# Tuning an antibody Fv against a lactose transporter subunit

Target, PTS lactose transporter subunit IIB from Brachybacterium: MRTIAVITSVGSTTSTLIAARIRDHFADQGRDVRVDRYTVMDLLSTDVSADVAVSTLELPTSLGMPVVSGMPLVLETSPDRTLEEIAHHLDQLDPSDR

Starting Fv: VH: EVQLLESGGGLVQPGGSLRLSCAASGFDDYVLGMNWVRQAPGKGLEWVSSILVFDGSTYYADSLKGRFTISRDNSKNTLYLQMNSLRAEDTAVYYCARNGVKQKFIWGQGTLVTVSS VL: QSVLTQPPSASGTPGQRVTISCTGTSSDSDRRDLVSWYQQLPGTAPKLLIYGNKRPASGVPNRFSGSKSGTSASLAISGLRSEDFADYYCGTFDKSEAKTVFGGGTRLEIK

Backbone model:
């Protein structure tokens, strides 16, 4: 099962909407994913780890996972492209993983 | 790697004011928080104040509320601590420090503040 | 408020292994706080040794290791050397109060 971290500045309706949109997209494709929500404060105090991060903030690649902007899912300004980008990062893990 | 260099320490009388600066240079590590930490002679580490990078919110140790102000410039390369109404118990080495993800906490070299008549 | 408790001192002889504990007084909700460890050599600034409970900082030898279980964290130093004489501090970030918390420090003596 692949994991997706939704990261926002505060716990909010925005993070719930992003997580729900992602869950619905992959469920419609018959793909089983786990979507967890985090805040920026969690990055200081906990070990946030996932296969891909979807963020409303600019985050560094040193975070240890690829980062996709979640703002297009909120603003609906190219949500399909954003969801395809998420899927692309997850697919990069499939063919060569054991 | 980031290098942090504090300045502005010195001798000041009780009731006086002092402004500390911290310049950052070097690598492009991601910073989530910027901090002041102090250490009185022969004592342990005491957190003083923080500013969170993502929203600019500021936080202070309870004992220092109202006397010290943390700030930074718009370039985010320089951190400041304005210290007012200084007391003898504020005598310490003041360290600039920053925290990144997973509590990766990087220290500056320190600047000595002495509050004495 | 979180409180981190360390023994005030520890000792060992060259070549031995020593552990330094760091225990919280907070509830189970704080068991997941990431712990960092710092070394302060006499007359110098603190230096990061371990972050994220067990991740070594750049340039830190493998003989320094960290672990955490529940509300207790440990720094282990194997193959003790005379240059390991220092004060060692643990630290966490308290998310609920948005502040960094330090232990009281442990003075390590090499006999």
């Amino acid at each position: 099962m692949r994991t997706i971290a939704v990261i926002t500045s505060v716990g909010s309706t925005t993070s719930t909407l992003i997580a729900a949109r992602i869950r619905d997209h992959f469920a419609d494709q018959g793909r089983d994913v786990r979507v967890d929500r985090y805040t920026v404060m969690d990055l200081l105090s906990t070990d946030v780890s996932a296969d891909v991060a979807v963020s409303t903030l600019e985050l560094p690649t040193s975070l240890g996972m690829p980062v996709v902007s979640g703002m297009p899912l909120v603003l609906e300004t190219s949500p399909d492209r954003t969801l395809e980008e998420i899927a692309h990062h997850l697919d990069q893990l499939d063919p060569s993983d054991r | 790697e980031v290098q942090l260099l504090e300045s502005g320490g010195g001798l000041v009388q009780p009731g006086g004011s002092l402004r500390l600066s911290c310049a950052a240079s070097g690598f492009d590590d991601y910073v989530l928080g910027m901090n002041w930490v102090r250490q009185a002679p022969g004592k342990g580490l005491e957190w003083v104040s923080s500013i969170l990078v993502f929203d600019g919110s500021t936080y202070y140790a309870d004992s220092l509320k109202g006397r010290f102000t943390i700030s930074r410039d718009n370039s985010k390369n320089t951190l400041y601590l304005q210290m007012n109404s200084l007391r003898a118990e504020d005598t310490a080495v003041y360290y600039c420090a920053r925290n990144g993800v997973k509590q990766k906490f990087i220290w500056g070299q320190g600047t000595l503040v002495t509050v004495s008549s | 408020q979180s409180v981190l408790t360390q023994p005030p001192s520890a000792s060992g002889t060259p070549g031995q292994r020593v552990t330094i504990s760091c225990t919280g007084t907070s509830s189970d909700s704080d068991r997941r706080d990431l712990v960092s460890w710092y070394q302060q050599l006499p007359g110098t600034a603190p230096k990061l040794l371990i972050y994220g409970n067990k991740r070594p900082a750049s340039g830190v030898p493998n003989r320094f290791s960290g672990s955490k279980s529940g509300t207790s964290a440990s720094l282990a130093i194997s193959g003790l050397r005379s240059e390991d004489f220092a004060d060692y501090y643990c630290g966490t970030f308290d998310k609920s109060e948005a502040k960094t918390v330090f232990g009281g420090g442990t003075r390590l003596e090499i006999k």

The site centres on a helical stretch, Val40 to Ser45, and the following loop, which carries Asp47. Ser9 and the segment from Leu57 to Leu63 lie alongside. Residues prefixed H: or L: belong to the binder's heavy or light chain, numbered sequentially, and unprefixed residues are the target's.

Every structure and binding effect here is computed, not measured. Each round makes two swaps in the incumbent, the best design so far, which stays in place unless beaten.

## Around Met41, Leu44 and Ser45

Round 1. The interaction made by H:G100D + L:F93W is predicted to lose much of its strength. The variant has no reliable pose. In the incumbent, H:Gly100 of CDR-H3 grazes Leu43 and Leu44, while L:Phe93 of CDR-L3 rests on Met41 and Leu44. A charge beside those leucines or a larger ring could each be costly.

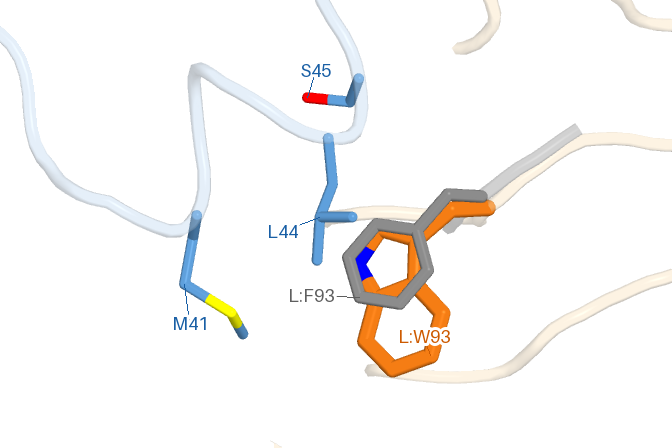
L:F93W laid onto the earlier pose near Met41, Leu44 and Ser45, with the old side chain gray, the new one orange and target residues blue. Each close-up shows one of several predicted models, with close polar atoms joined by dashes; the text counts only contacts that most of the models share.

Round 2. For H:D29S + L:D33I, predicted affinity is about flat. Both positions are peripheral: H:Ser29 gives up a faint contact with Ser62, and L:Ile33 only brushes Ser45 and Thr46. Elsewhere, the salt bridge from L:Arg55 to Asp47 goes, while H:Gln103 gains a backbone hydrogen bond to Leu44 and L:Phe93 reaches Ser45.

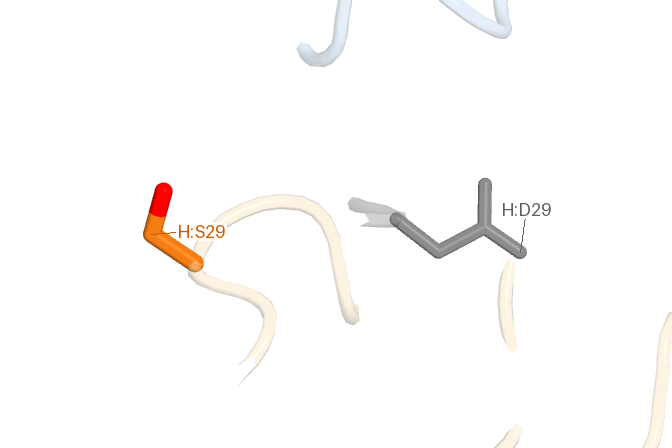
H:D29S, with the old binder laid onto the new pose and no target residue near enough to draw.

Round 3. Modelling places L:R55V + L:F93W below the incumbent. Valine in CDR-L2 cannot replace the arginine's salt bridge to Asp47. L:Trp93 keeps Met41 and Leu44 and adds Ser45, so the larger ring can fit, although its own effect is not isolated.

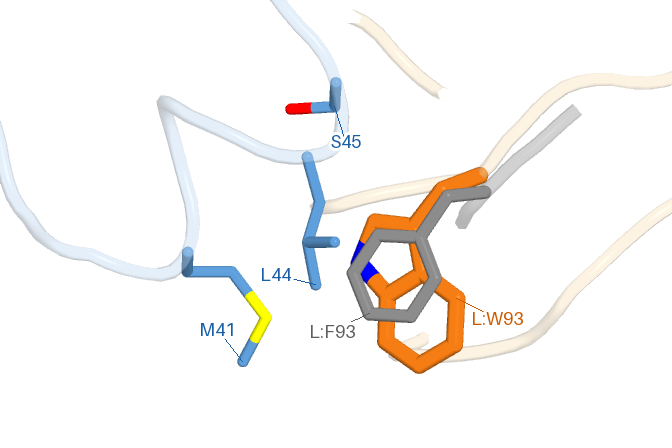
L:F93W beside Met41, Leu44 and Ser45.

Round 4. The L:L34H + L:F93Y variant loses a great deal of predicted affinity. No dependable pose emerges. The original L:Leu34 of CDR-L1 lies against Ser45, Thr46 and Asp47 and bonds to Ser45 backbone to backbone. Both swaps bring polar groups into hydrophobic packing positions, a possible cause.

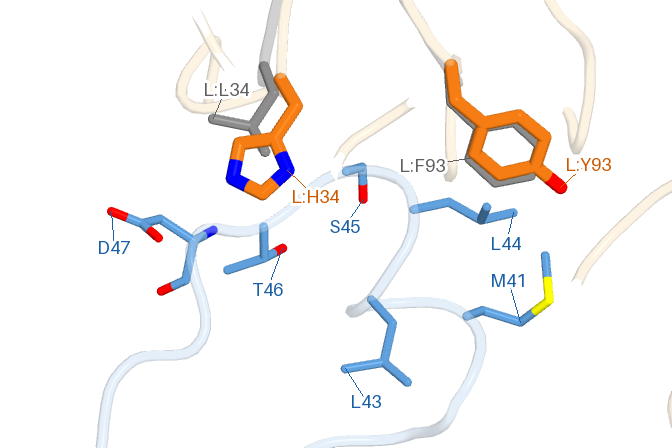
L:L34H + L:F93Y with Met41 and the stretch from Leu43 to Asp47.

Round 5. Against the incumbent, L:L34R + L:F93D is modelled as far worse. Again the pose is uncertain. Arginine might seem a partner for Asp47, but it comes with an aspartate replacing the ring on Met41 and Leu44, where burying a charge is probably expensive.

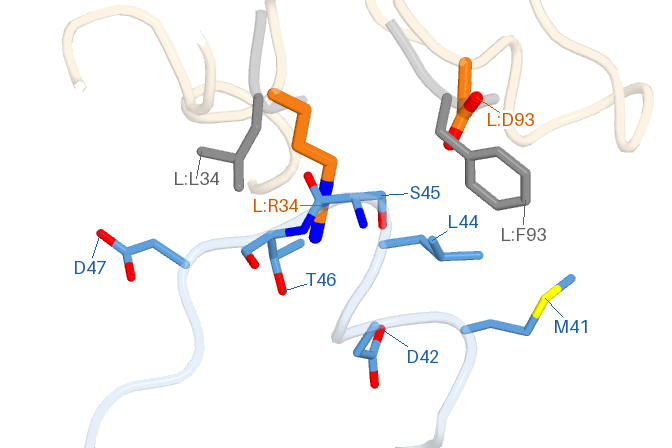
L:L34R + L:F93D laid onto the earlier pose near Met41, Asp42 and Leu44 to Asp47.

## Between Pro60 and Asp47

Round 6. Introducing H:Y30R + H:L52S sharply lowers predicted affinity. H:Tyr30 of CDR-H1 normally covers Leu59 and Pro60 and hydrogen-bonds to the Glu58 backbone, while H:Leu52 of CDR-H2 leans on Met41. Two packing side chains change at once and no pose can be trusted, so the cause stays open.

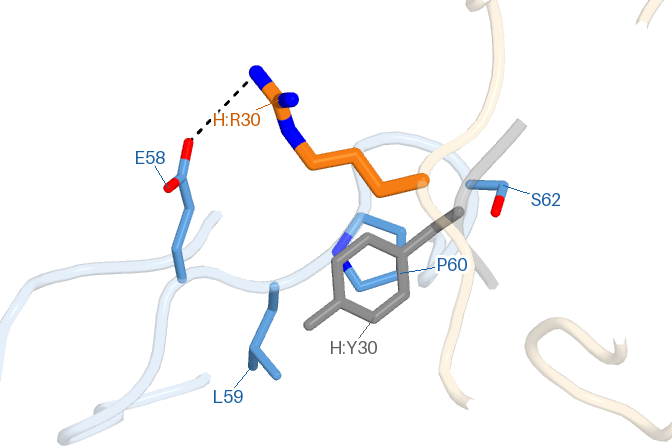
H:Y30R near Glu58, Leu59, Pro60 and Ser62.

Round 7. The interaction made by H:Y30S + H:K102R gains predicted strength, and this variant becomes the incumbent. H:Ser30 merely skims Pro60 and Ser62, so the tyrosine's contacts appear dispensable. H:Arg102 keeps the lysine's backbone bond to Leu43 and salt bridge to Asp47, then adds packing on Asp47 and hydrogen bonds to the Val48 and Leu63 backbones. Its branched tip can serve several acceptors at once, a plausible source of the gain. H:Val101 also reaches Leu63, and H:Gln103 bonds to the Leu44 backbone.

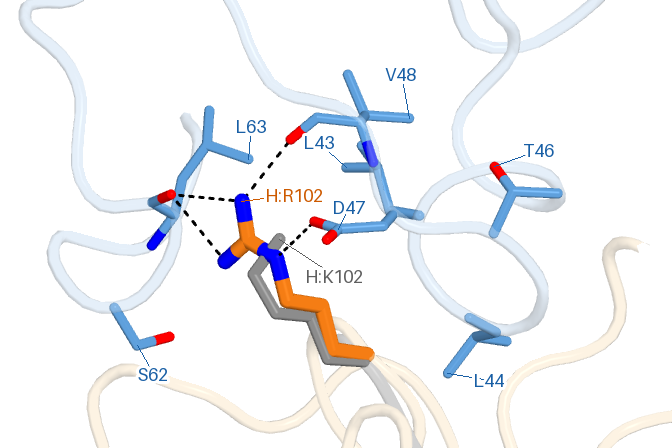
H:K102R among Leu43, Asp47, Val48 and Leu63.

Round 8. For H:R102Q + L:F93W, predicted affinity is far down. The model finds no convincing pose. Glutamine is shorter than arginine and cannot form the Asp47 salt bridge, which may matter, but the tryptophan on Met41 and Leu44 remains a suspect too.

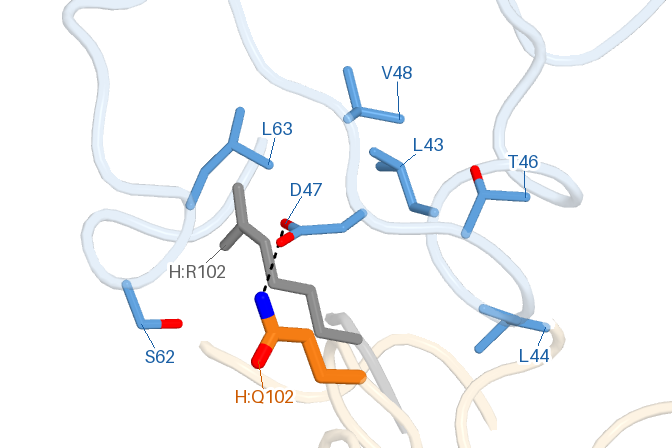
H:R102Q among Leu43, Asp47, Val48 and Leu63.

Round 9. Modelling places H:N99Y + H:G100W far below the incumbent. H:Tyr99 meets Leu44 as the asparagine did, but H:Trp100 trades glycine's light touch on Leu43 and Leu44 for a faint one on Ser62. H:Arg102 and H:Gln103 lose their backbone bonds to those leucines, suggesting that the added bulk displaces CDR-H3.

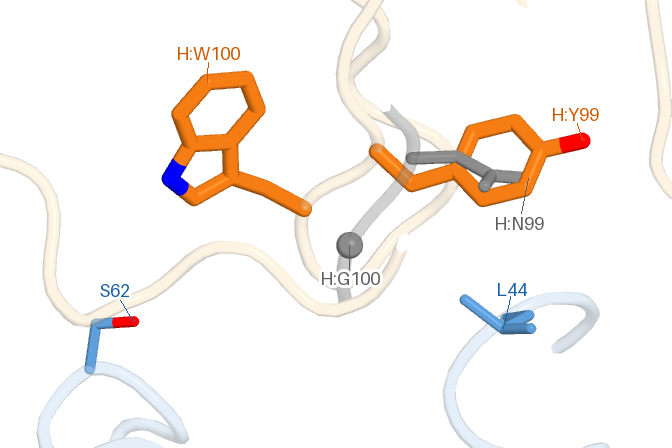
H:N99Y + H:G100W with Leu44 and Ser62.

## The CDR-L1 and CDR-H2 flanks

Round 10. The H:F54V + L:L34I variant roughly keeps its predicted affinity. H:Val54 retains the phenylalanine's contact with Val40 and also touches Ser9 and Leu57, while L:Ile34 reproduces leucine's contacts from Ser45 to Asp47. Both sites seem to accept branched aliphatic side chains, though hydrogen bonds from H:Asp29 to Thr61 and H:Gln103 to Leu44 drop out.

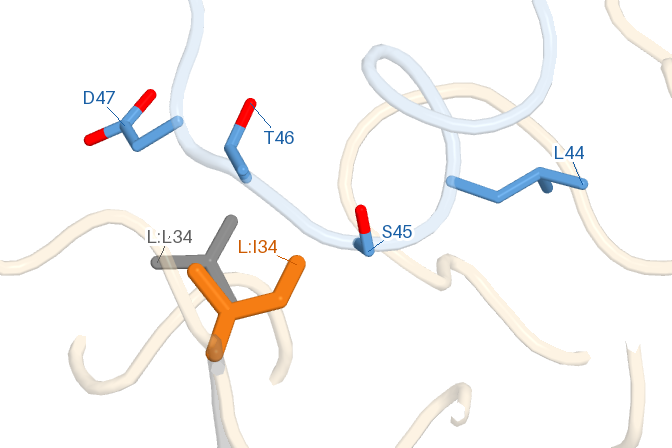
L:L34I beside Leu44, Ser45, Thr46 and Asp47.

Round 11. Against the incumbent, L:R32K + L:L34V is modelled as better, and both swaps carry forward. L:Lys32 stays at the rim by Ser45 and Thr46, now also grazing Asp47. The smaller L:Val34 preserves the Ser45 backbone bond and the same packing partners. These near-identical contacts do not explain the gain.

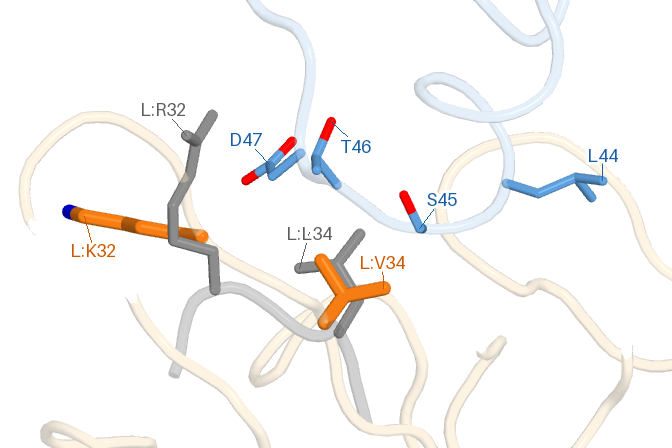
L:R32K + L:L34V beside Leu44, Ser45, Thr46 and Asp47.

Round 12. Introducing H:L52P + H:G100S lowers predicted affinity. H:Pro52 lets go of Met41, and H:Ser100 makes only glancing contact with Leu44 and Pro60. New packing by H:Leu32 on Val40 and Leu43 evidently does not compensate. Less cover for Met41 could be responsible, as could losing glycine's flexibility.

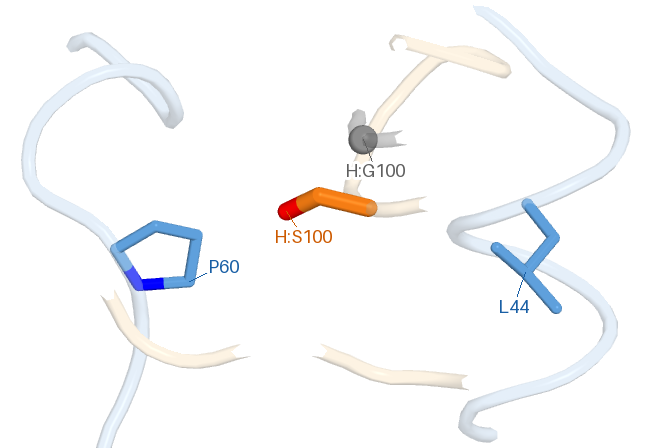
H:G100S near Leu44 and Pro60.

Round 13. The interaction made by H:F54H + H:V101P gains predicted strength, making it the new incumbent. Histidine keeps a ring against Ser9 and Val40, reaches Leu57 and forms a hydrogen bond to Ser9 that phenylalanine cannot. H:Pro101 extends valine's packing on Leu63 to Pro60 and may stiffen CDR-H3. Either swap could account for the gain.

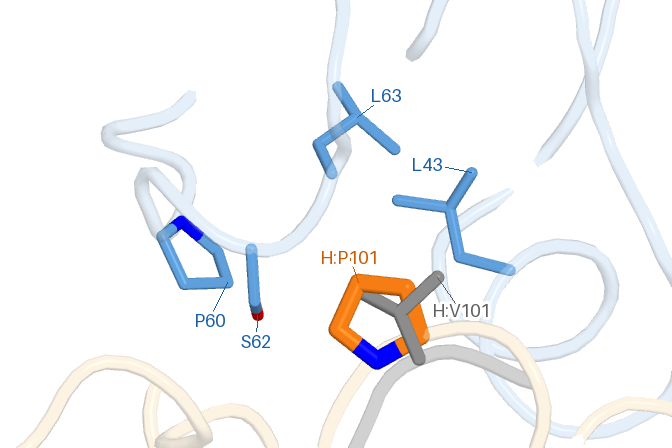
H:V101P among Leu43, Pro60, Ser62 and Leu63.

## The rim and the CDR3 loops

Round 14. For H:S30A + L:G52R, predicted affinity is far down. Locally both look productive: alanine settles on Pro60, which serine only skimmed, and L:Arg52 turns glycine's faint contact with Asp47 into a salt bridge. However, L:Arg55 loses its own bridge, and both H:Asn99 and H:Gln103 lose Leu44. Another arginine at Asp47 may crowd the site and shift the binder.

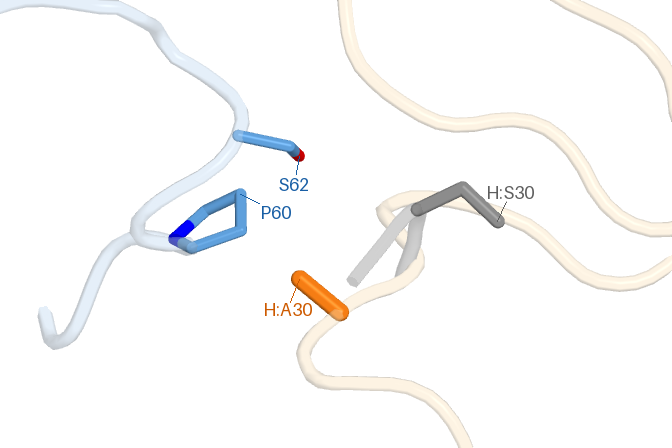
H:S30A beside Pro60 and Ser62.

Round 15. Modelling places H:Q103S + L:K95T below the incumbent. H:Ser103 keeps the Leu44 bond, which uses only backbone atoms. L:Thr95 still touches Met41 but lacks the lysine's contact with Ser45 and salt bridge to Asp42, making it the likelier cause.

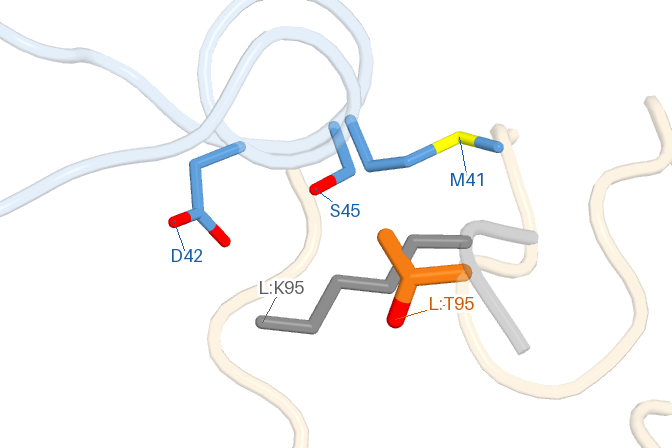
L:K95T near Met41, Asp42 and Ser45.

Round 16. The H:N99F + L:F93T variant loses much of its predicted affinity. H:Phe99 touches Leu44 just as asparagine did, whereas L:Thr93 keeps only Ser45 and leaves Met41 and Leu44. H:Leu52 also comes off Met41. Threonine seems too small for this hydrophobic patch, though the bulk at H:99 may contribute.

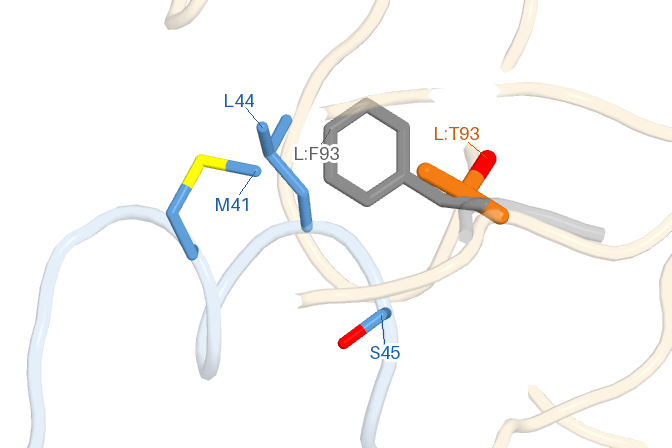
L:F93T beside Met41, Leu44 and Ser45.

Round 17. Against the incumbent, H:S30N + L:D33W is modelled as about equivalent. Asparagine turns serine's faint contact with Ser62 into packing and a hydrogen bond, while tryptophan, like aspartate, only brushes Ser45 and Thr46. A hydrogen bond at the rim may gain little over one to water.

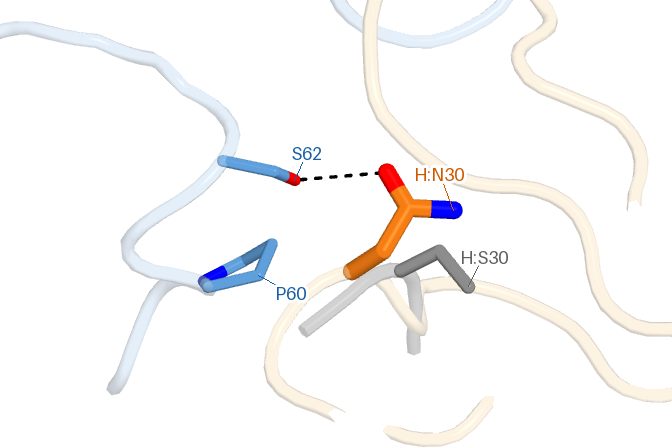
H:S30N beside Pro60 and Ser62.

Round 18. Introducing H:D55S + L:R55F leaves predicted affinity about unchanged. H:Ser55 comes just within reach of Ser9, where aspartate had no lasting contact, and L:Phe55 gives up the Asp47 salt bridge. H:Asp29 gains contacts with Pro60 and Thr61, while H:His54 loses packing on Ser9 and Val40. As in round 2, the L:Arg55 bridge appears expendable, so its loss may not explain round 3.

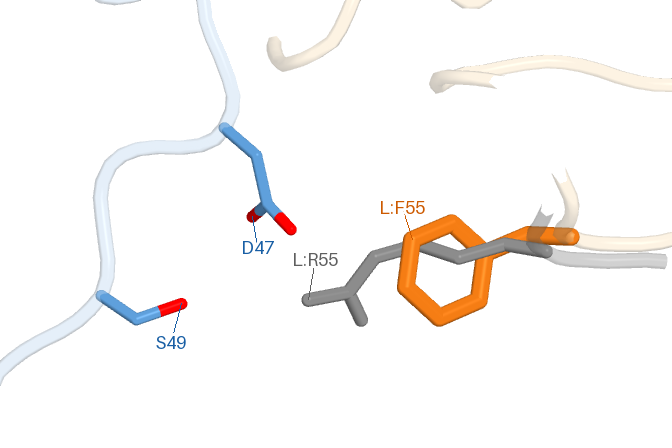
L:R55F near Asp47 and Ser49.

## The interface as a whole

The best design is the round 13 variant, carrying H:Y30S + H:F54H + H:V101P + H:K102R + L:R32K + L:L34V. It is predicted to bind far better than the start, with a confidently modelled interface.

Final Fv: VH: EVQLLESGGGLVQPGGSLRLSCAASGFDDSVLGMNWVRQAPGKGLEWVSSILVHDGSTYYADSLKGRFTISRDNSKNTLYLQMNSLRAEDTAVYYCARNGPRQKFIWGQGTLVTVSS VL: QSVLTQPPSASGTPGQRVTISCTGTSSDSDRKDVVSWYQQLPGTAPKLLIYGNKRPASGVPNRFSGSKSGTSASLAISGLRSEDFADYYCGTFDKSEAKTVFGGGTRLEIK

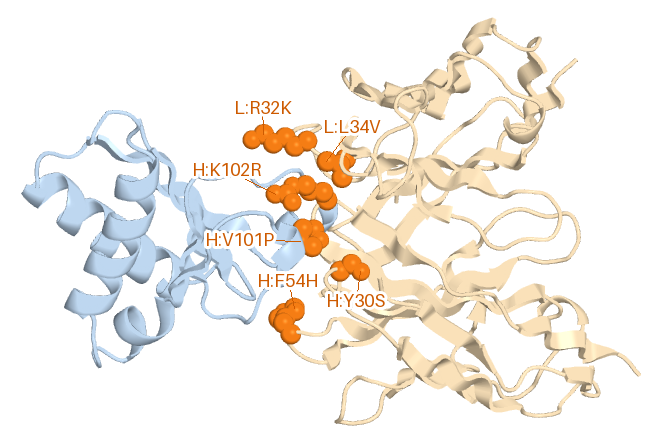
The final complex, with the target pale blue, the binder pale orange and side chains that differ from the start as orange spheres.

Because swaps come in pairs, preferences at single positions are inferences. The predictions favor hydrophobic cover for Met41, Leu43 and Leu44, supplied by L:Phe93, H:Leu52 and H:Leu32. They also favor backbone hydrogen bonds from H:102, H:103 and L:34 to Leu43, Leu44 and Ser45, with a compact aliphatic residue such as valine at L:34.

For the target's acids, the favored partners are H:Arg102, which engages Asp47 and nearby backbone carbonyls, and L:Lys95 at Asp42. On the flank, they favor histidine at H:54 by Ser9 together with proline at H:101 against Pro60 and Leu63. H:29 and L:33 appear tolerant, and H:30 accepts serine or asparagine.

The predictions argue against bulky rings at H:99 and H:100, a further arginine at L:52, polar or charged replacements at L:34, and giving up H:Leu52. Every variant that replaces L:Phe93 or H:Gly100 is predicted to bind more weakly, so both are best kept.